# Tuning a helical minibinder against limonene-1,2-epoxide hydrolase

A glycine near the end of a helix is the most distinctive residue at this site on limonene-1,2-epoxide hydrolase, an enzyme from Actinomycetes. It has no side chain, so its backbone lies open among alanines, a leucine and several charged residues. Every structure and every effect on binding described here was predicted by computation, not measured.

Target sequence: MTEPDYPDRETVRQTVLSYVKGLENSEFDAVADLFTDDAFYSHPPFDPDSPKRAEVKGREALRALLKGRRGTRKWHHEIQSLFVADDRCLIEGIVREFEGGPIRSSFAGAGTFDGEGRISRWVAYRSVPAIGESLE

Starting binder, 85 residues: SDDDDDDEKAKKEFLSKLLKILSDFQEELKKEGGNADINKYFKKLVDALDSYYDENGKDPPEDVKSIFFKIFEEIQKEVEEAKKQ

Here is the predicted structure of the unmutated complex.
């Protein structure tokens, strides 16, 4: 019995980078196309006053979510860590108002991938205020 | 002003598209139950957003986007509930 075919590690890395950059640049079709047809996606509330996470099942539901919700602001993401093992990844970093600007928040993400390196599950986390601000 | 009239017309057309999408979805859900083709309706929602942006150079206002997300969430919820029966 052969081992399961895990996605190529560099392919996973490039997919994650494309996801982050695509969101930052409002390339929502390209971002949605990084996901499997039946992917699960969960993101902190886009409305800061909402108690509900933004959760969808399926690439087309995700496309509708992204196009309906994102693109009103251009945040700059700085990736601090990206770990890839087997079919999983963990990413963390910070969000600035613009490159070199004030920090808005900390972020993290956990991803699962199919054998071709497409995202089958993505769970995003946000910390507001950003990690470390209380030590100022 | 002409700009205010254009904005109101664009909102009305967008809301009309959303209401038709919801109506068509509910009719298909009655016929197909959990087998309704939910992706077709999400594609229609995306088409409505793209058309609005193409015609107006901007996204719909927040009060109108609120209605969009209400319809989006209702469709997703109703299909998932139908699949559990």
């Amino acid at each position: 019995m052969t081992e399961p075919d895990y996605p190529d590690r560099e392919t996973v890395r490039q997919t994650v980078l494309s996801y982050v950059k695509g969101l930052e640049n409002s390339e929502f079709d390209a971002v949605a196309d990084l996901f499997t047809d039946d992917a699960f996606y969960s993101h902190p509330p886009f409305d800061p006053d909402s108690p509900k996470r933004a959760e969808v099942k399926g690439r087309e539901a995700l496309r509708a979510l992204l196009k309906g919700r994102r693109g009103t602001r251009k945040w700059h993401h700085e990736i601090q860590s990206l770990f890839v093992a087997d079919d999983r990844c963990l990413i963390e970093g910070i969000v600035r108002e613009f490159e070199g600007g004030p920090i808005r928040s900390s972020f993290a993400g956990a991803g699962t991938f199919d054998g071709e390196g497409r995202i089958s599950r993505w769970v995003a986390y946000r910390s507001v205020p950003a990690i470390g601000e209380s030590l100022e | 002003s002409d700009d205010d009239d254009d904005d109101e017309k664009a909102k009305k057309e967008f809301l009309s598209k959303l209401l038709k999408i919801l109506s068509d979805f509910q009719e298909e859900l009655k016929k197909e139950g959990g087998n309704a083709d939910i992706n077709k309706y999400f594609k229609k929602l995306v088409d409505a957003l793209d058309s609005y942006y193409d015609e107006n150079g901007k996204d719909p206002p927040e009060d109108v986007k609120s209605i969009f997300f209400k319809i989006f969430e209702e469709i997703q919820k109703e299909v998932e509930e139908a699949k559990k029966q």

The starting design used its second and third helices to meet the target. From helix 2, Asn39, Phe42 and Lys43 gathered around target Glu60, while Val46, Leu49 and Asp50 reached target Lys67. From helix 3, Phe68 and Phe69 lay over that glycine, target Gly68, and Phe72 rested on target Val56, Ala61, Ala64 and Leu65. Each variant was made from the incumbent, meaning the best design so far, and compared with it. Mutations always refer to the binder.

## 1. Asp3→Asn

Asp3→Asn was disfavored by the calculation, and the starting design remained the incumbent. The mutation removed a negative charge from the acidic start of helix 1. Neither side chain held a lasting contact with the target, so the interface offers no explanation.

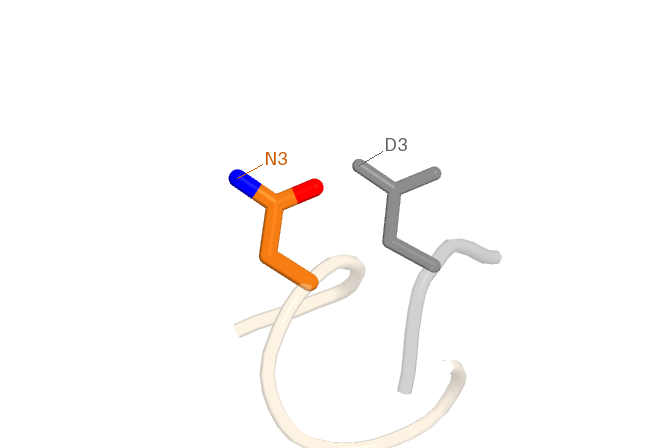
Asp3→Asn, with no target residue near enough to draw; in the close-ups, old side chains are gray, new ones orange and target residues blue. The close-ups each come from a single predicted structure, whose polar contacts are dashed; the text counts only contacts that most of the models share.

## 2. Phe42→Tyr and Lys43→Arg

With Phe42→Tyr and Lys43→Arg, the modelled interaction got stronger, and this variant became the incumbent. Both positions are on helix 2. Tyr42 lay against target Glu60 and Ala61 just as the phenylalanine had, whereas Arg43 only grazed Glu60, which the lysine had rested on. Binder Gln76 also lost its packing against target Val56.

A ring with a hydroxyl may suit a spot that borders both an alanine and a carboxylate. Still, the contacts show no clear source for the gain, and neither mutation can be credited separately.

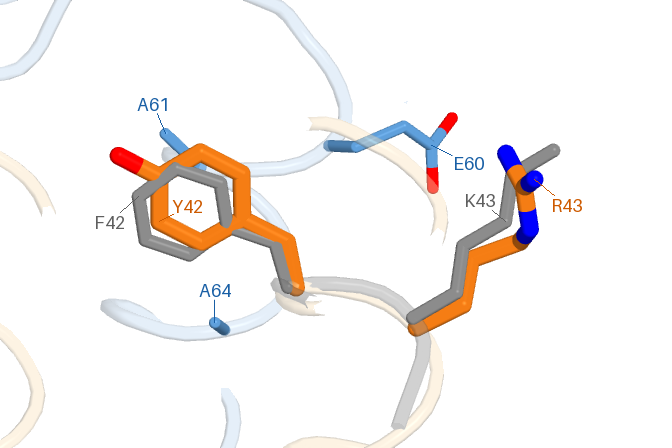
Phe42→Tyr and Lys43→Arg beside target Glu60, Ala61 and Ala64.

## 3. Arg43→Gln and Gln76→Arg

Arg43→Gln with Gln76→Arg was predicted to be very harmful, and both were discarded. In the incumbent, Arg43 brushed target Glu60, and Gln76 on helix 3 lightly touched target Glu55, Val56 and Ala61. The variant could not be placed on the target with confidence, leaving no new contacts to inspect. Removing a positive charge near Glu60 or crowding the target's strand with a long arginine could each have contributed.

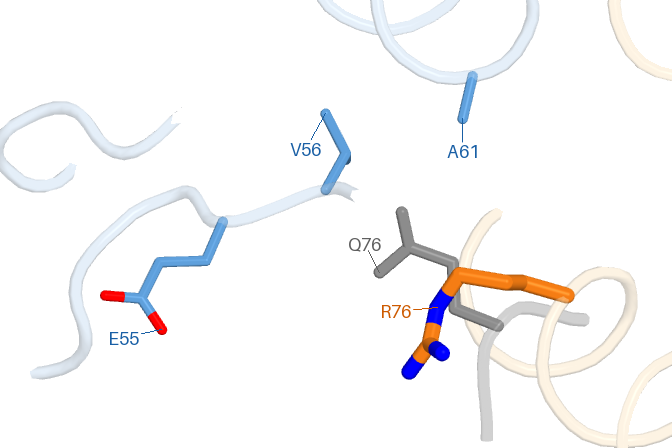
Gln76→Arg with target Glu55, Val56 and Ala61.

## 4. Asn39→Lys and Leu49→Asp

The calculation strongly disfavored Asn39→Lys combined with Leu49→Asp, so the incumbent stood. On helix 2, Asn39 had leaned on target Glu60, and Leu49 on target Lys67 and Gly68. No reliable binding arrangement emerged for the variant.

On paper, each new charge complemented a target neighbor. But much of a lysine side chain is hydrocarbon, and an aspartate pressed against that stem would shed water without necessarily reaching the charged tip. That is a plausible cost, though Lys39 may share the blame.

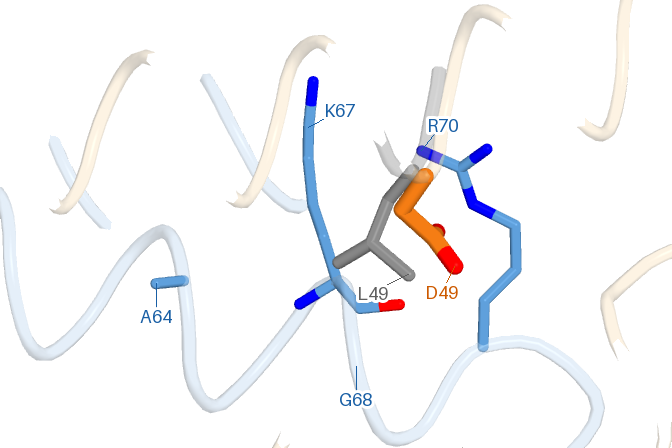
Leu49→Asp, overlaid on the incumbent's pose, near target Ala64, Lys67, Gly68 and Arg70.

## 5. Phe68→Met and Glu73→Asn

Pairing Phe68→Met with Glu73→Asn made the modelled interaction much weaker, and neither was kept. Both sit on helix 3, where Phe68 had covered target Gly68 and Glu73 had no regular partner. The variant's position on the target was uncertain. A flat ring can lie closely over the exposed backbone of a glycine, and a flexible methionine may be a poor substitute. Asparagine is also less suited to a helix than glutamate, so the cause remains open.

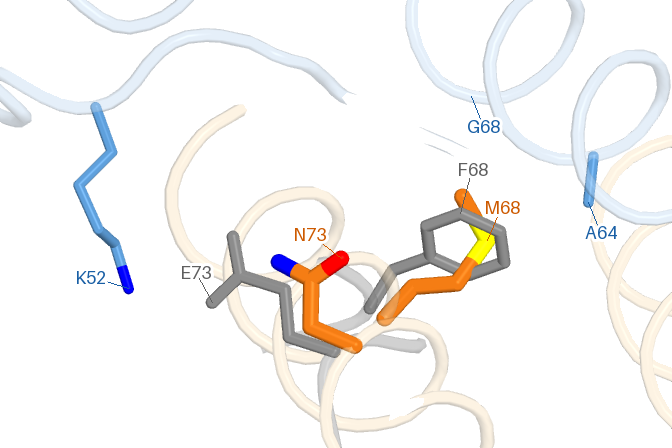
Phe68→Met and Glu73→Asn, superimposed on the incumbent's pose, with target Lys52, Ala64 and Gly68.

## 6. Ser66→Lys

Ser66→Lys was predicted to be harmful and was dropped. Neither residue at this helix 3 position made a persistent target contact. Elsewhere, binder Arg43 formed a salt bridge with target Glu60 while coming close to the like charge of target Arg63. Those shifts pull in opposite directions and do not clearly account for the result.

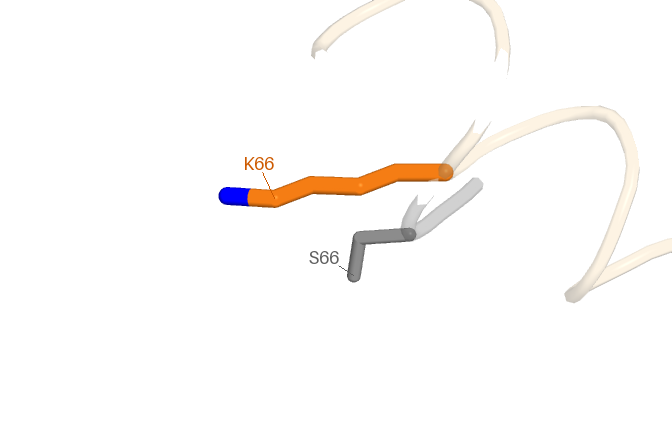
Ser66→Lys, with no target residue close enough to be shown.

## 7. Phe72→Tyr

Phe72→Tyr was heavily disfavored by the calculation, and the phenylalanine stayed. Its ring, on helix 3, had nestled among target Val56, Ala61, Ala64 and Leu65, whereas the tyrosine variant found no dependable pose.

This lone mutation added only a hydroxyl. The likely reading is that the patch is snug and nonpolar, with neither room nor a hydrogen-bonding partner for the extra oxygen.

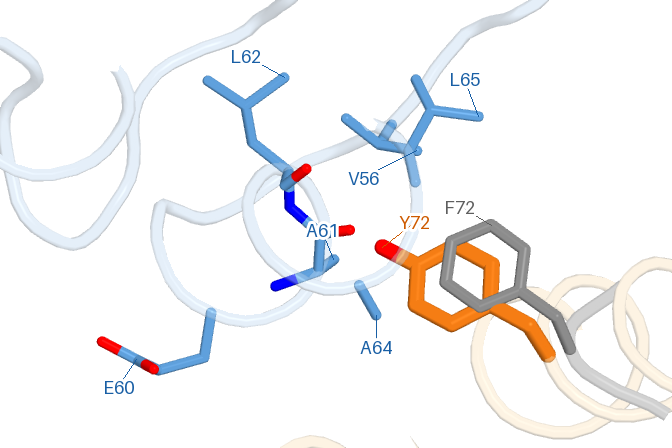
Phe72→Tyr, laid onto the incumbent's pose, among target Val56, Glu60, Ala61, Leu62, Ala64 and Leu65.

## 8. Val46→Leu and Phe68→Thr

The modelled interaction weakened sharply with Val46→Leu and Phe68→Thr, and the incumbent was retained. Val46 on helix 2 had sat against target Arg63, Ala64 and Lys67, and Phe68 against target Gly68. Where the variant would sit could not be established.

Leucine may have been too long for a position facing the target helix so directly, while threonine offered little surface to cover the glycine. As in variant 5, loss of the ring at 68 accompanied a large setback, but again it was not the only change.

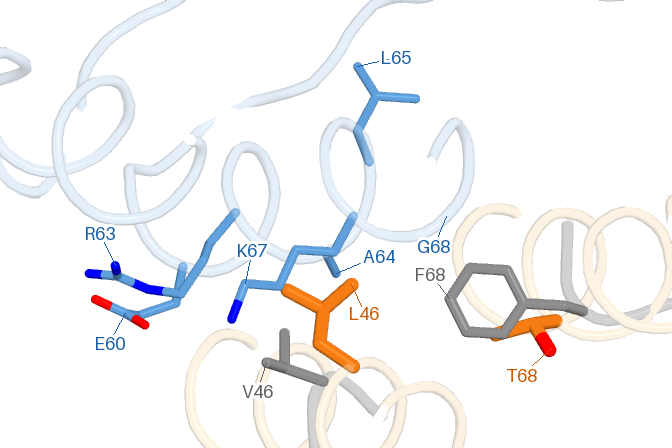
Val46→Leu and Phe68→Thr, placed on the incumbent's pose, facing target Arg63, Ala64, Lys67 and Gly68.

## 9. Arg43→His and Gln76→Thr

Arg43→His together with Gln76→Thr was disfavored by the calculation and went no further. His43 packed against target Glu60 and hydrogen-bonded to it, a closer association than the arginine's glancing one. Thr76, however, gave up the glutamine's light contact with target Glu55, Val56 and Ala61. The shorter reach at 76 or the lost charge at 43 may have outweighed the new hydrogen bond.

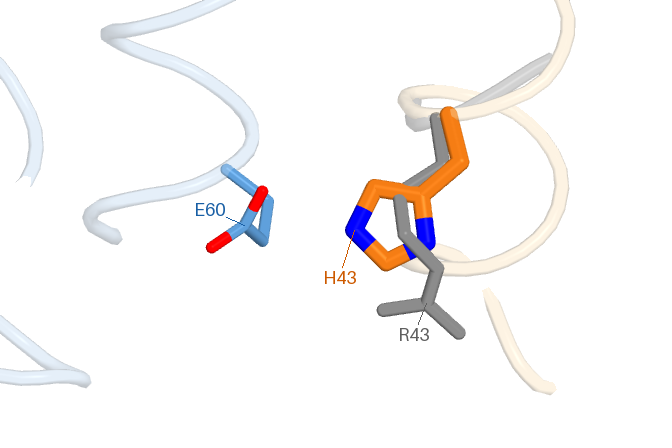
Arg43→His next to target Glu60.

## 10. Tyr53→Glu and Lys65→Arg

Tyr53→Glu and Lys65→Arg were predicted to be helpful as a pair, producing a new incumbent. On helix 2, Tyr53 had rested against target Arg70, and Glu53 kept that contact while adding a salt bridge. On helix 3, Lys65 had hydrogen-bonded to the backbone of Arg70, whereas Arg65 lay along target Arg69 and Thr72.

Both changes made chemical sense for this target loop, since a carboxylate complements Arg70 and a guanidinium offers a broad, polar face. Their individual contributions were not separated.

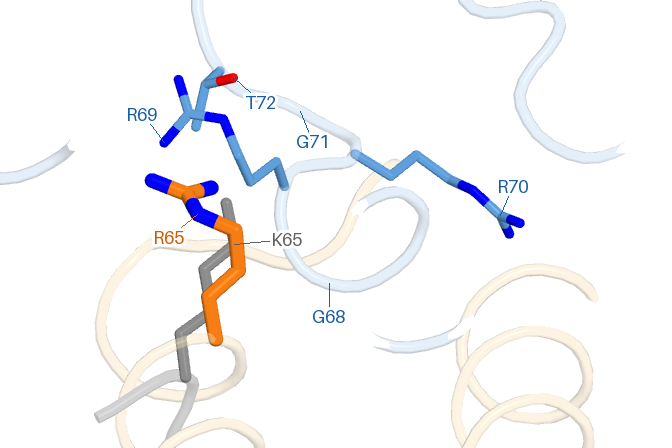
Lys65→Arg against target Gly68, Arg69, Arg70, Gly71 and Thr72.

## 11. Asp50→Val and Arg65→Lys

Asp50→Val with Arg65→Lys left the modelled interaction far weaker, and both were rejected. Asp50 on helix 2 had formed salt bridges with target Lys67 and Arg70, and Arg65 had lain against target Arg69 and Thr72. The variant yielded no trustworthy pose.

Earlier incumbents had docked with lysine at 65, which makes Asp50→Val the likelier culprit, without proving it. Valine cannot offset the positive charges that the target presents here.

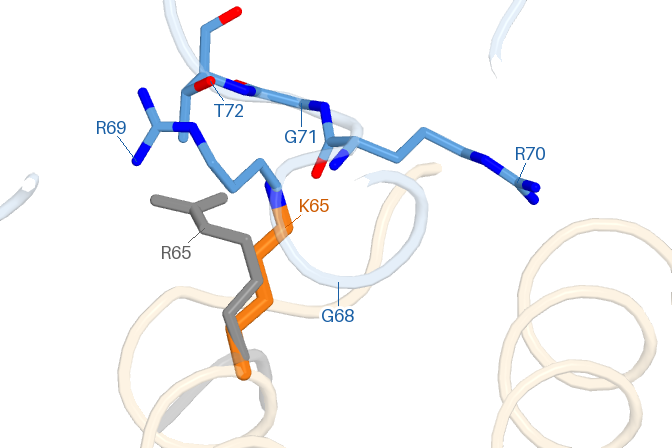
Arg65→Lys, overlaid on the incumbent's pose, with target Gly68, Arg69, Arg70, Gly71 and Thr72.

## 12. Phe68→Tyr

The calculation favored Phe68→Tyr, which was carried forward in the new incumbent. Tyr68 preserved the ring's packing on target Ala64 and Gly68 and added a hydrogen bond to the backbone of Ala64. Binder Val46 lost contact with target Arg63.

The new bond is the probable source of the gain. Compare variant 7, where the same substitution had the opposite predicted effect: a hydroxyl seems to pay its way when it can reach a polar partner.

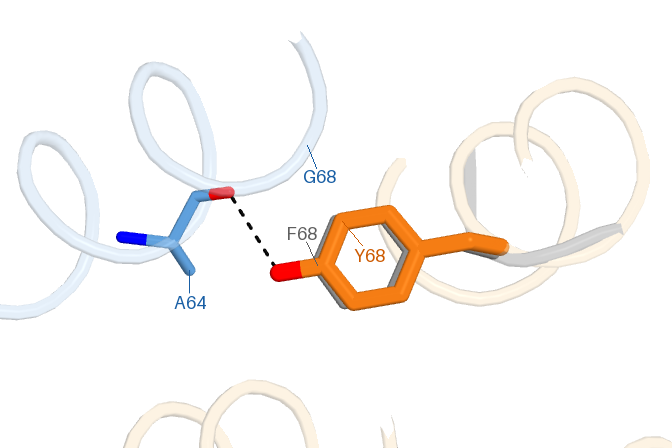
Phe68→Tyr over target Ala64 and Gly68.

## 13. Val46→Gly and Leu49→Ala

Val46→Gly and Leu49→Ala strengthened the modelled interaction, and this variant took over as incumbent. Gly46 only skimmed target Ala64 and Lys67, against which the valine had packed, while Ala49 still met Lys67. Binder Arg43 gained a salt bridge with target Glu60. Binder Asp50 gained packing on Lys67 but also approached the like-charged target Asp29, and binder Arg65 stopped packing on target Thr72.

Smaller side chains may have let helix 2 settle more comfortably against the target. Glycine usually destabilizes a helix, though, and the benefit belongs only to the pair.

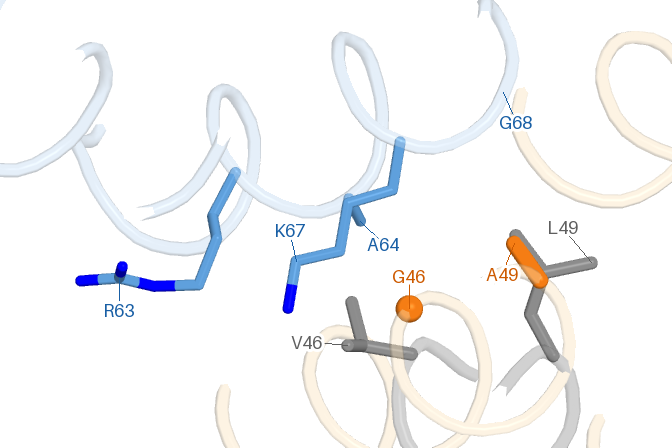
Val46→Gly and Leu49→Ala opposite target Arg63, Ala64, Lys67 and Gly68.

## 14. Tyr42→Leu and Glu62→Arg

Tyr42→Leu plus Glu62→Arg was predicted to be harmful, leaving the incumbent in place. Leu42 touched the same target residues as the tyrosine: Glu60, Ala61 and Ala64. On helix 3, Arg62 kept the glutamate's contact with target Pro48, adding a hydrogen bond to its backbone and a salt bridge with target Asp49. Binder Asp59 and Ser66 picked up packing on target Arg70 and Asp49, respectively.

Against those gains, binder Arg65 lost its hydrogen bonds to target Gly71 and Thr72, along with its packing on Gly71. That disruption, or the missing ring at 42, may have tipped the balance.

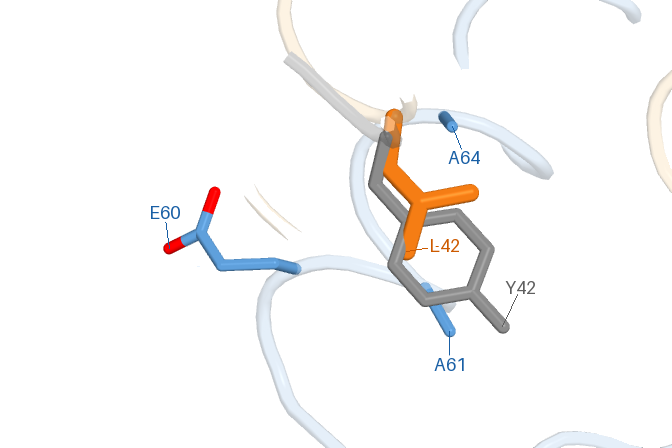
Tyr42→Leu beside target Glu60, Ala61 and Ala64.

## 15. Glu73→Ala

Glu73→Ala was predicted to be harmless but offered no real advantage, so it was not adopted. Glu73 had sat near the like-charged target Asp47, and alanine made no sustained contact. Binder Gln76 also slipped off target Val56. Either the repulsion mattered little or relieving it was offset by the lost packing.

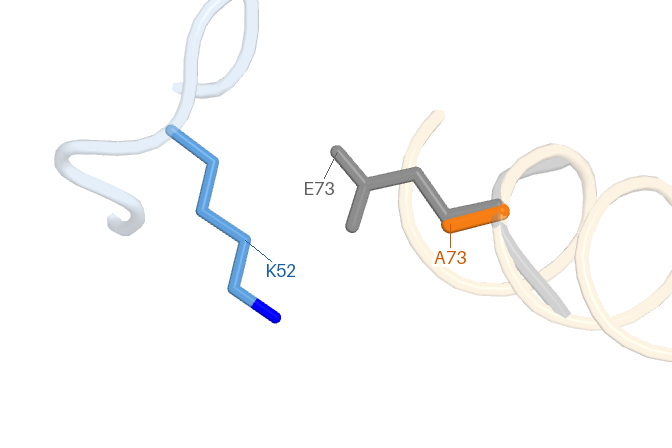
Glu73→Ala with target Lys52.

## 16. Tyr42→Trp and Gln76→His

With Tyr42→Trp and Gln76→His, the modelled interaction was about unchanged, and the incumbent held. Trp42 covered target Glu60, Ala61 and Ala64, as tyrosine had. Gln76 had hydrogen-bonded to the backbone of target Glu55 and packed on Val56, but His76 only brushed them. Position 42 apparently had room for a larger ring, although a gain there could have masked a loss at 76.

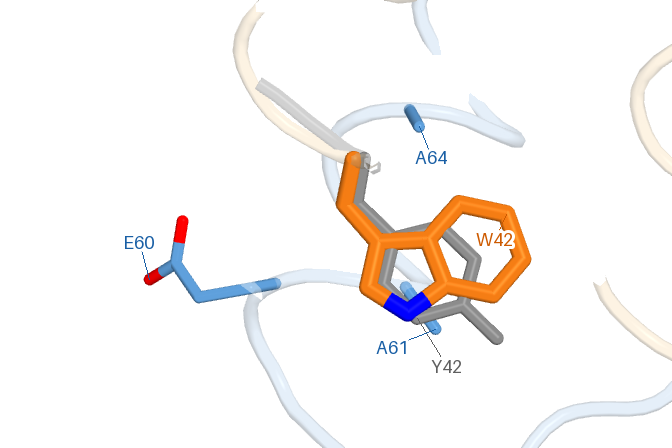
Tyr42→Trp against target Glu60, Ala61 and Ala64.

## 17. Lys70→Phe

Lys70→Phe was strongly disfavored by the calculation and was not kept. Lys70 on helix 3 had formed a salt bridge with target Asp47, while phenylalanine found no stable partner. Binder Glu62 also lost target Pro48, and binder Arg65 lost its packing and backbone hydrogen bond with target Gly71. The only addition was binder Asp59 against target Arg70. The lysine therefore seemed to anchor this part of the helix to the acidic loop, with its removal loosening neighboring contacts too.

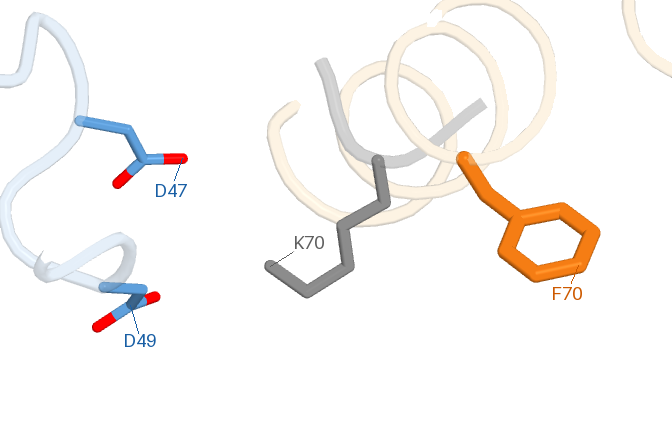
Lys70→Phe near target Asp47 and Asp49.

## What the predictions favor at this site

The best design overall was variant 13, which carried Phe42→Tyr, Lys43→Arg, Val46→Gly, Leu49→Ala, Tyr53→Glu, Lys65→Arg and Phe68→Tyr. The calculation favored it by a wide margin over the start and modelled its interface with confidence.

Final sequence: SDDDDDDEKAKKEFLSKLLKILSDFQEELKKEGGNADINKYYRKLGDAADSYEDENGKDPPEDVRSIYFKIFEEIQKEVEEAKKQ

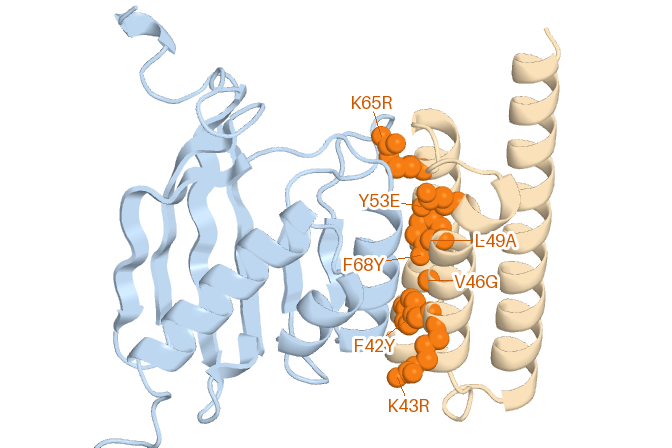
The whole final complex, with the target pale blue, the binder pale orange and side chains that differ from the start as orange spheres.

At the center, the predictions favor aromatic rings on the target helix. Binder position 72 suits phenylalanine on the nonpolar patch around target Val56 and Leu65, while 68 suits tyrosine, covering target Gly68 and bonding to the backbone of Ala64. Binder Phe69, never varied, spanned that helix and target Phe46 and Asp47. A ring at 42 and small residues at 46 and 49 completed the preferred fit, on evidence from paired mutations.

Around the rim, they favor matched charges and hydrogen bonds: binder Lys70 with target Asp47, binder Asp50 with target Lys67 and Arg70, and binder Arg43 with target Glu60. Binder Arg65 bonded to target Gly71 and Thr72, binder Ser66 to target Asp47 and Asp49, and binder Gln76 to the backbone of target Glu55. Glu53 arrived in a favored pair, but its salt bridge was absent from the final interface.

The clearest things to avoid, according to the predictions, are a hydroxyl on the ring at 72 and a hydrophobic ring in place of Lys70, followed by lysine at 66 and asparagine at 3. Paired mutations also counsel against removing the ring at 68 or the acid at 50, enlarging 46, or putting an acid at 49.